User: The target is the glutaredoxin domain of human thioredoxin reductase 3.

Target sequence: RRHLVGLIERSRVVIFSKSYCPHSTRVKELFSSLGVECNVLELDQVDDGARVQEVLSEITNQKTVPNIFVNKVHVGGCDQTFQAYQSGLLQKLLQEDLAYD

Starting minibinder: MARRSRRAFVRAFRRFVRRLRRGDGTEAFAFRGALLRYVQAGNPDADEIFREHREAFRSLSPEQARFVKREIRRLVRIAR

The two are predicted to dock like this:
Amino acid sequence: RRHLVGLIERSRVVIFSKSYCPHSTRVKELFSSLGVECNVLELDQVDDGARVQEVLSEITNQKTVPNIFVNKVHVGGCDQTFQAYQSGLLQKLLQEDLAYD
Amino acid sequence: MARRSRRAFVRAFRRFVRRLRRGDGTEAFAFRGALLRYVQAGNPDADEIFREHREAFRSLSPEQARFVKREIRRLVRIAR
């Protein structure tokens, strides 16, 4: 739990994904098109991936991937990330993480 | 949509305040997310939120209350 919280707190963008998930791929492509580096954790490729998903559910009430955090804000999954992008909110969030550096 | 976002915010806010009071951790990720979605859908102002939740803010230390209020003001501004 502490390691996971630390990763989210120190990363501009964290994407929890699975390597075979098309929704996760679509979100990664969105951030790539914006020129934004992402910290991606492929839960199907780590030993404790299932436990990580359980902790994420406790923190956010979301069990699904992709699970996206931008500058200490839980954005949500694929739909929520694209909705935030279409409204201009995602772009604003990417600019806001200055208070804790 | 606004009604559902408001209920989700109230739930996330109360959970966050409860965790702060107990010392169970300070991560605000879900609180910020729920607040942002609420502000986008319902467009409340920060003072309305402070008034609706006056007792919750009184239950926090002055430092905790300042932090939570600052985050609310910041996210309301961002969503506008």

Expert: Every structure and binding verdict here comes from computation, not from measurement.

User: What does F29Y do in round 1?

Expert: Binder Phe29, in helix 2, rests against target Val5, Ile8, Glu9, Phe69 and Lys72, and forms a backbone hydrogen bond with His74. The substitution is predicted to impair binding. Tyrosine adds a hydrogen bond to target Glu9 but loses Val5, so the new bond may not repay the disturbed packing. The starting design remains the running best.

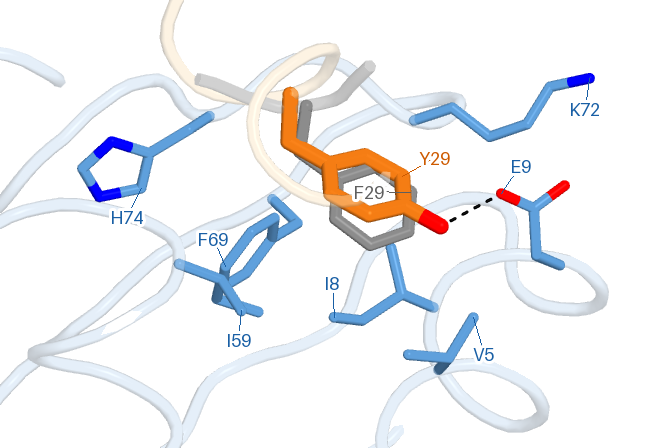
F29Y near target Val5, Ile8, Glu9 and Phe69, with the old side chain gray, the new one orange and target residues blue. Here and below, any dashes link polar atoms that lie close in one sampled model; the text goes by what most predictions agree on, which may be fewer bonds.

User: What about F29V+R37H+R70W?

Expert: Besides Phe29, this replaces binder Arg37, which hydrogen-bonds to the backbone of target His74 and Val75, and binder Arg70, which has no stable contact. Predicted affinity is far lower, and no reliable pose emerges. Valine may be too small to replace the ring, but the three effects cannot be separated.

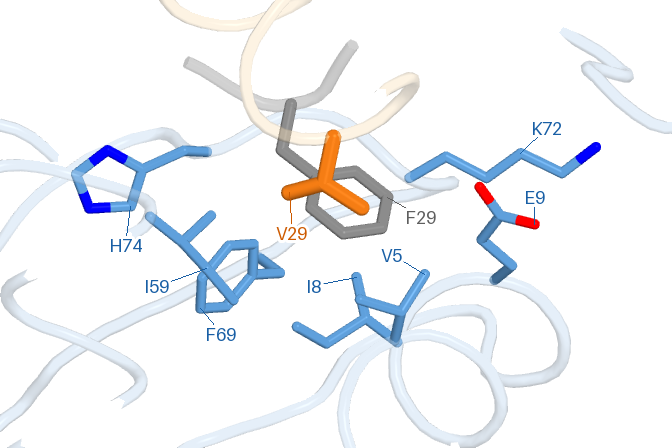
F29V among target Val5, Ile8, Phe69 and Lys72.

User: And L36A?

Expert: Binder Leu36, in helix 2, lies against target Val73, Leu89 and Leu93. Alanine is predicted to improve binding greatly, and this becomes the running best. Ala36 touches only target Leu89, while in helix 4 binder Arg70 and Arg74 reach target Asp101 and Leu98, respectively. The smaller side chain probably lets the binder settle more comfortably.

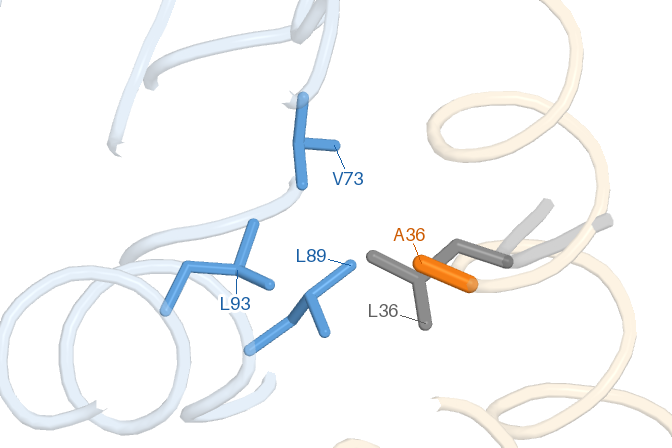
L36A facing target Val73, Leu89 and Leu93.

User: How does R74H fare on that design?

Expert: Binder Arg74 touches target Leu98 and forms a salt bridge with Asp101. With histidine, predicted affinity is lower. Only the Leu98 contact survives at this position, plausibly because a shorter, mostly neutral side chain cannot pair with the acid.

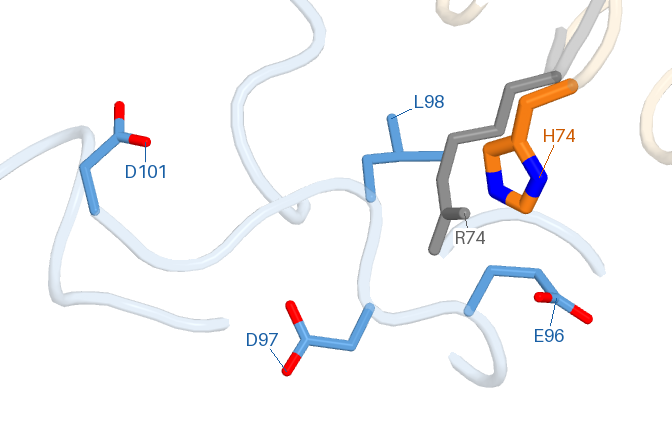
R74H beside target Glu96, Leu98 and Asp101.

User: What does F29Y do with Ala36 in place?

Expert: Binder Phe29 now touches target Ile59 as well as its earlier partners. Predicted affinity is about the same, so phenylalanine stays. Tyrosine again trades target Val5 for a hydrogen bond to Glu9, which suggests that the cost of this exchange depends on the surrounding interface.

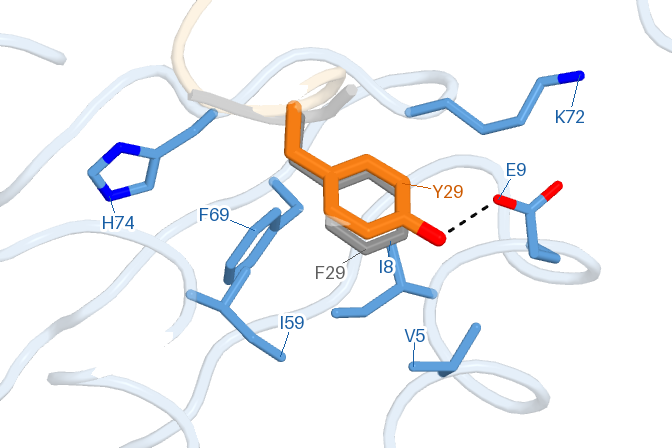
F29Y amid target Val5, Glu9, Ile59 and Phe69.

User: Round 6 is R74Y. What happens?

Expert: This replaces the binder arginine that meets target Leu98 and Asp101. It is predicted to impair binding severely. Tyr74 hydrogen-bonds to target Glu96 and the Asp97 backbone, and leans on Leu98 and Tyr100. These contacts apparently cannot make up for the lost positive charge.

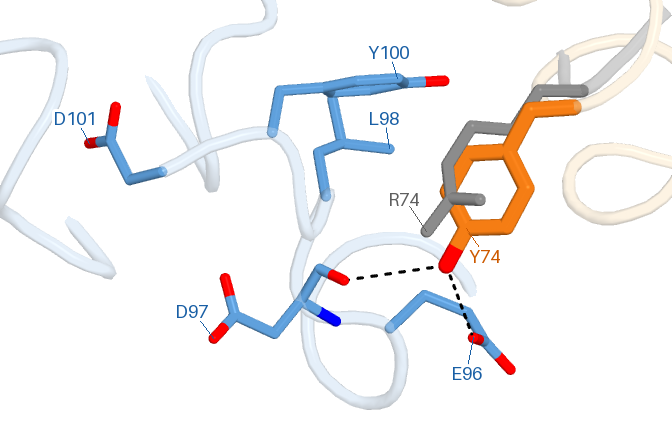
R74Y with target Glu96, Asp97, Leu98, Tyr100 and Asp101.

User: What about Q40A?

Expert: Binder Gln40, in helix 2, hydrogen-bonds to target Ser87 and touches Leu89. Predicted binding is essentially unchanged, and the running best stands. Ala40 only grazes Leu89, while binder Asp24 and Thr26 gain polar contacts with target Arg1. The glutamine may contribute little, or those gains may offset its loss.

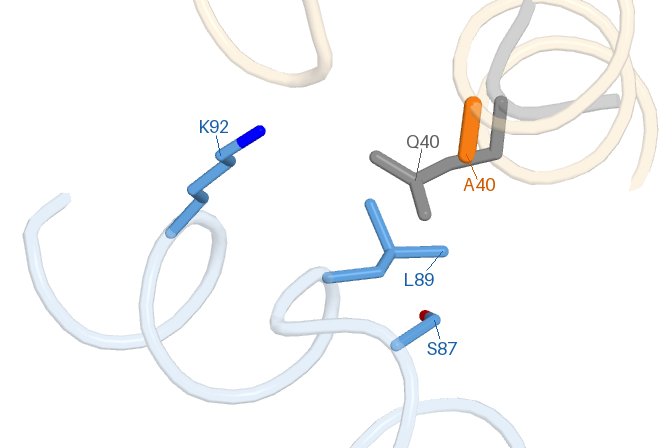
Q40A near target Ser87, Leu89 and Lys92.

User: And I78D?

Expert: Binder Ile78, in helix 4, nestles against target Lys92 and Glu96. Predicted affinity is much lower, and the binder cannot be placed with confidence. Aspartate probably sacrifices nonpolar packing along those side chains while bringing a negative charge close to Glu96.

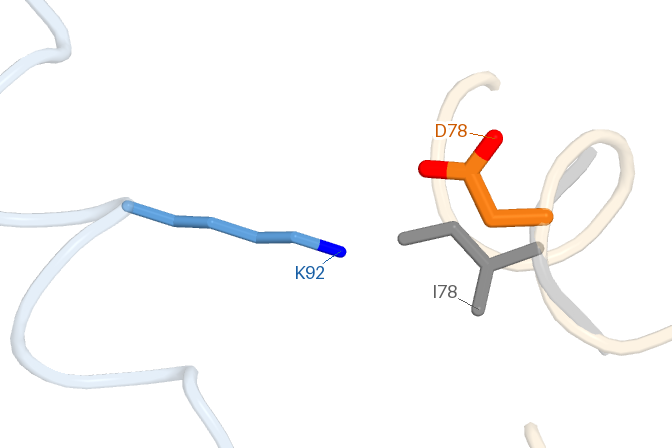
I78D near target Lys92, with the old binder laid onto the new pose.

User: How does R15H+R37L+A79W compare?

Expert: Binder Arg15 hydrogen-bonds to the backbone of target Glu58 and touches Asn61. Binder Arg37 bonds to the target's Val75 backbone, and binder Ala79 brushes target Leu89 and Lys92. Predicted affinity stays about level, so none is kept. His15 has no lasting contact and Leu37 hardly reaches target Leu89, but Trp79 covers target Gly88, Leu89 and Lys92. Gains and losses may cancel.

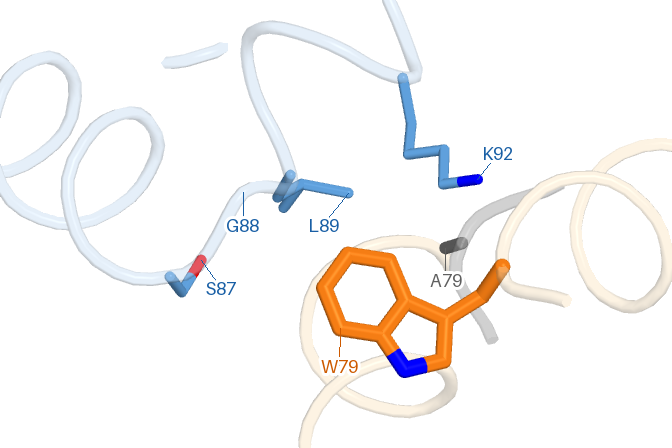
A79W beside target Gly88, Leu89 and Lys92.

User: What comes of I78K+A79M+R80W?

Expert: Binder Ile78 contacts target Lys92 and Glu96, binder Ala79 makes only light contact, and the backbone of binder Arg80 hydrogen-bonds to target Lys92. The combination is predicted to impair binding. Lys78 bonds to the backbone of target Leu93 and Gln95, Met79 meets target Leu89 and Lys92, and Trp80 finds no consistent partner. Binder Ala36 also loses Leu89. The altered tail may unseat nearby packing, though no single substitution can be blamed.

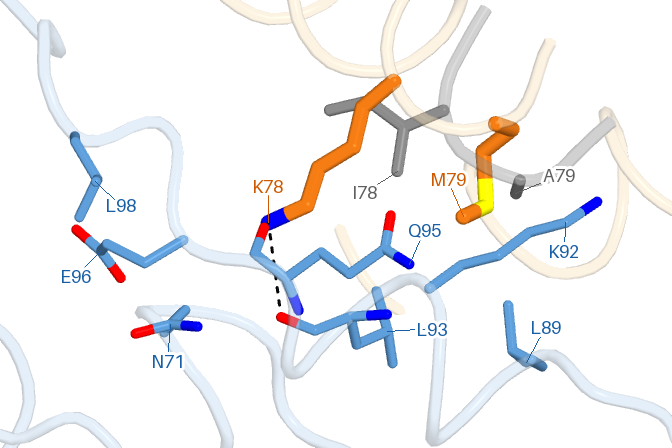
I78K+A79M near target Leu89, Lys92, Leu93, Gln95 and Glu96.

User: What about R74W?

Expert: The outgoing binder arginine pairs with target Asp101 and touches Leu98. With tryptophan, predicted affinity is far lower. There is no trustworthy pose to interpret, but histidine, tyrosine and tryptophan together suggest that a flexible, positive side chain suits this acidic stretch better than a ring.

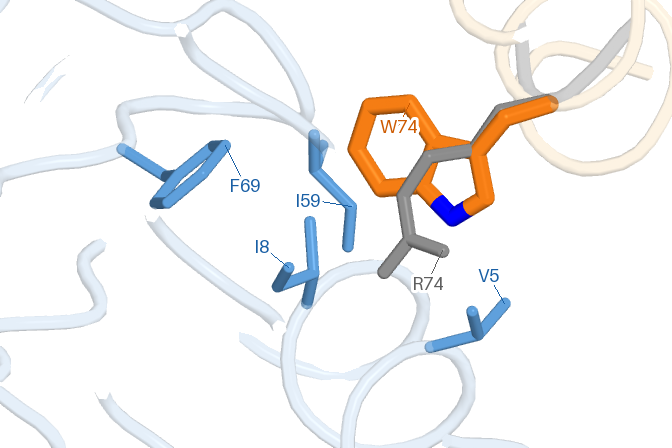
R74W with target Val5, Ile8, Ile59 and Phe69, the old binder overlaid on the new pose.

User: And A30W+A36Y+I78Y?

Expert: Binder Ala30 skims target Ile59, Thr60 and His74, Ala36 touches target Leu89, and Ile78 meets target Lys92 and Glu96. Together the substitutions are predicted to impair binding sharply, leaving the binder's placement uncertain. Three large rings probably overcrowd the interface, although their individual shares are unknown.

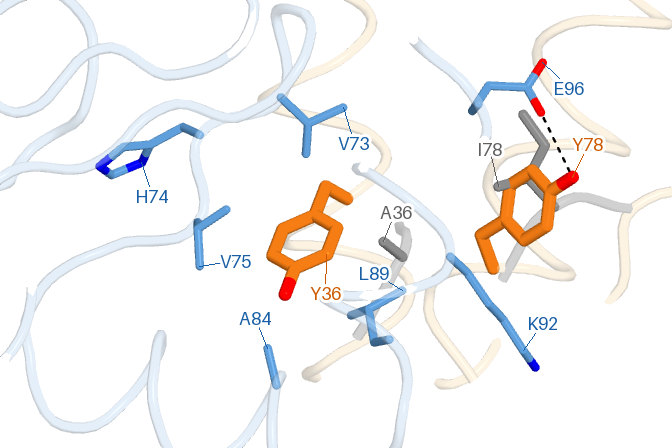
A36Y+I78Y among target Val73, Leu89, Lys92 and Glu96.

User: Round 13 is R32W. What is the result?

Expert: Binder Arg32, in helix 2, lies along target Lys72 and Val73 and hydrogen-bonds to the Lys72 backbone. Predicted affinity is much lower, with no dependable pose. A rigid indole presumably cannot reproduce the slender arginine's reach to that backbone.

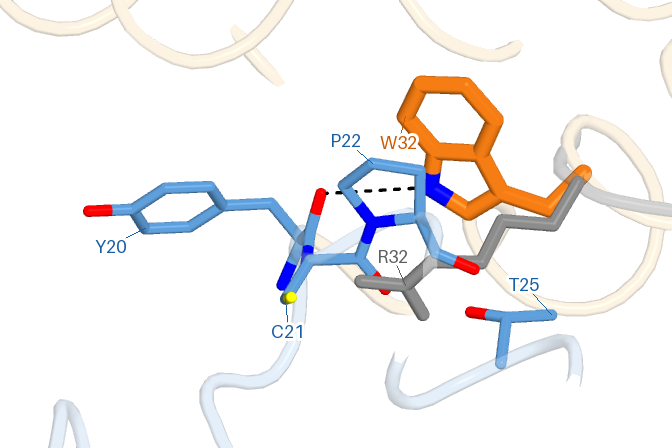
R32W with target Tyr20, Cys21, Pro22 and Thr25, the old binder superimposed on the new pose.

User: What does A56E do?

Expert: Binder Ala56, in helix 3, has no regular contact with the target. Predicted binding hardly moves, and alanine stays. Glutamate finds no partner either, as expected for a position away from the interface.

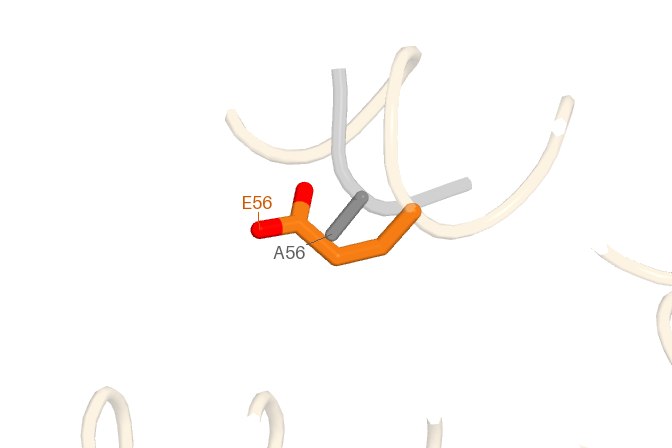
A56E, with no target residue close enough to draw.

User: How about A36M?

Expert: Binder Ala36 touches just target Leu89. Methionine is predicted to impair binding. It reaches target Val73, Leu89 and Leu93, as leucine does in the starting design. Both larger residues touch more yet fare worse, suggesting that bulk here hinders the overall fit.

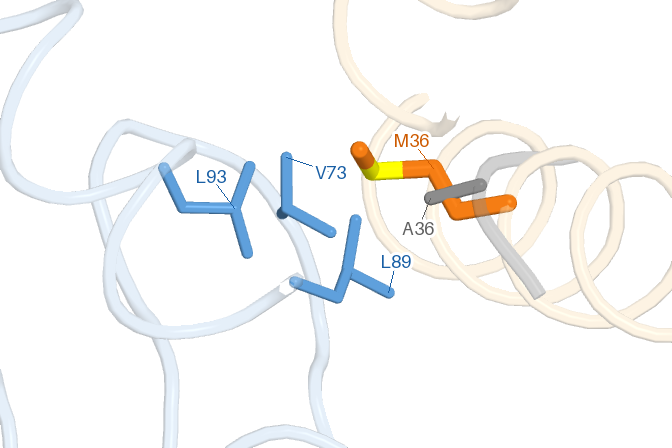
A36M facing target Val73, Leu89 and Leu93.

User: And E27Y?

Expert: Binder Glu27, in helix 2, forms a salt bridge with target Arg1 and touches Val5. Predicted affinity is higher, making L36A+E27Y the running best. Tyr27 lies against target Ile59 and Thr60 instead, while binder Arg15 and Arg19 gain hydrogen bonds to target Asn61 and the Glu58 backbone, respectively. The ring's broad surface probably anchors this edge and helps helix 1 engage.

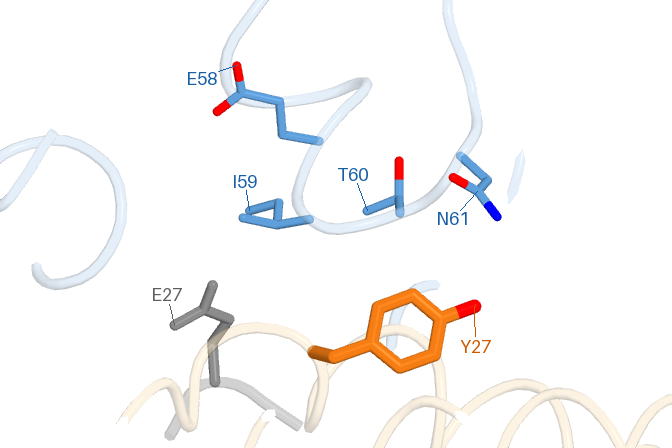
E27Y near target Glu58, Ile59, Thr60 and Asn61, with the old binder laid onto the new pose.

User: What does R37H do on its own?

Expert: Binder Arg37, in helix 2, hydrogen-bonds to the backbone of target Val75. Predicted affinity is about the same, so the running best holds. Histidine preserves that bond and adds contact with target Leu89, suggesting that arginine's length and charge are dispensable here.

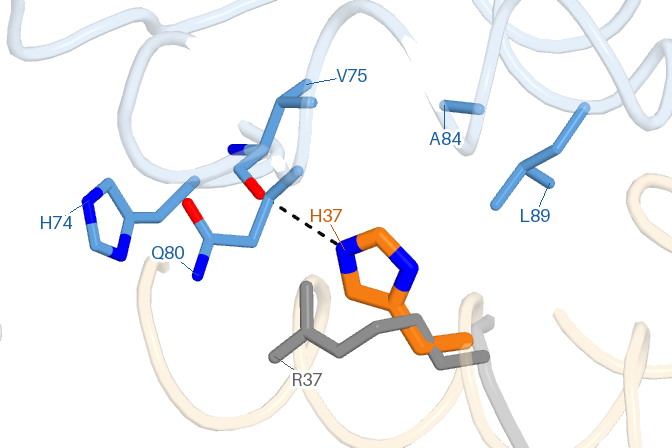
R37H beside target His74, Val75 and Leu89.

User: What about M1Q+F29Y+R37H?

Expert: Binder Met1 has no stable contact, Phe29 occupies the patch around target Ile8 and Phe69, and Arg37 bonds to target Val75. The set is predicted to improve binding slightly and becomes the running best. Gln1 stays unengaged, Tyr29 exchanges target Val5 for a hydrogen bond to Glu9, and His37 keeps the Val75 bond while touching target Leu89. Neither F29Y nor R37H helps alone, and M1Q is never isolated, so the contacts leave this small gain unexplained.

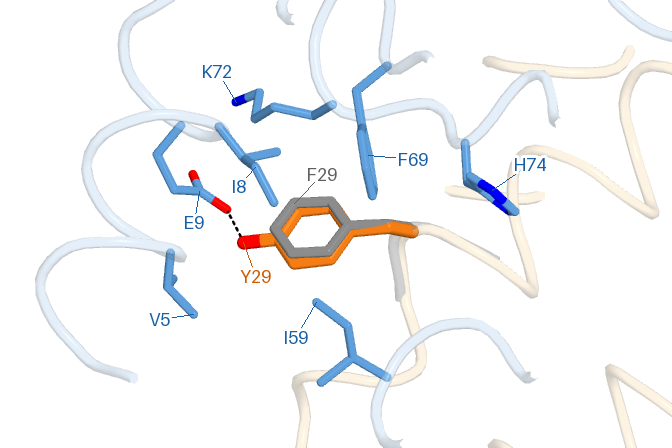
F29Y among target Val5, Ile8, Glu9, Phe69 and His74.

User: Which design is best overall?

Expert: It carries M1Q+E27Y+F29Y+L36A+R37H. Its predicted affinity is far higher than the starting design's, and its interface is modelled with confidence.

Final sequence: QARRSRRAFVRAFRRFVRRLRRGDGTYAYAFRGALAHYVQAGNPDADEIFREHREAFRSLSPEQARFVKREIRRLVRIAR

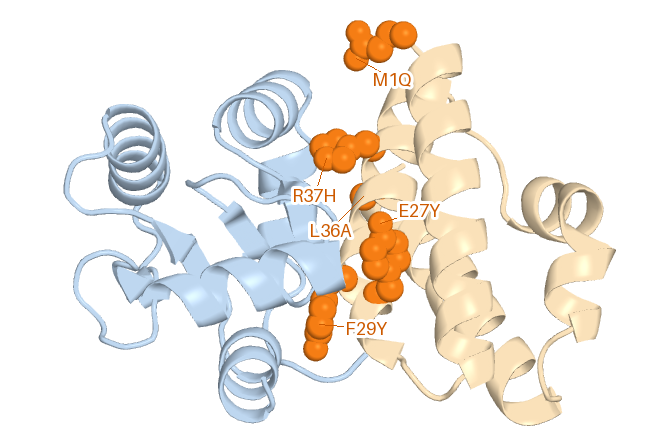
The final complex, with the target pale blue, the binder pale orange and side chains that differ from the start as orange spheres.

User: What does this target want from a binder?

Expert: The predictions favor an interface centered on binder helix 2. Position 27 suits tyrosine against target Ile59 and Thr60, and position 29 suits phenylalanine or tyrosine against target Ile8 and Phe69. Arginine at 32 reaches the target's Lys72 backbone, and a small alanine at 36, opposite target Leu89, brings the largest predicted gain. Positions 37 and 40 are more tolerant.

In helix 4, the predictions favor nonpolar isoleucine at 78, against target Lys92 and Glu96. They also favor arginine at 74, although it is not among the final design's steady contacts. They argue against bulk at 36, tryptophan at 32, rings at 74, aspartate at 78, and large aromatics at 30, 36 and 78 together.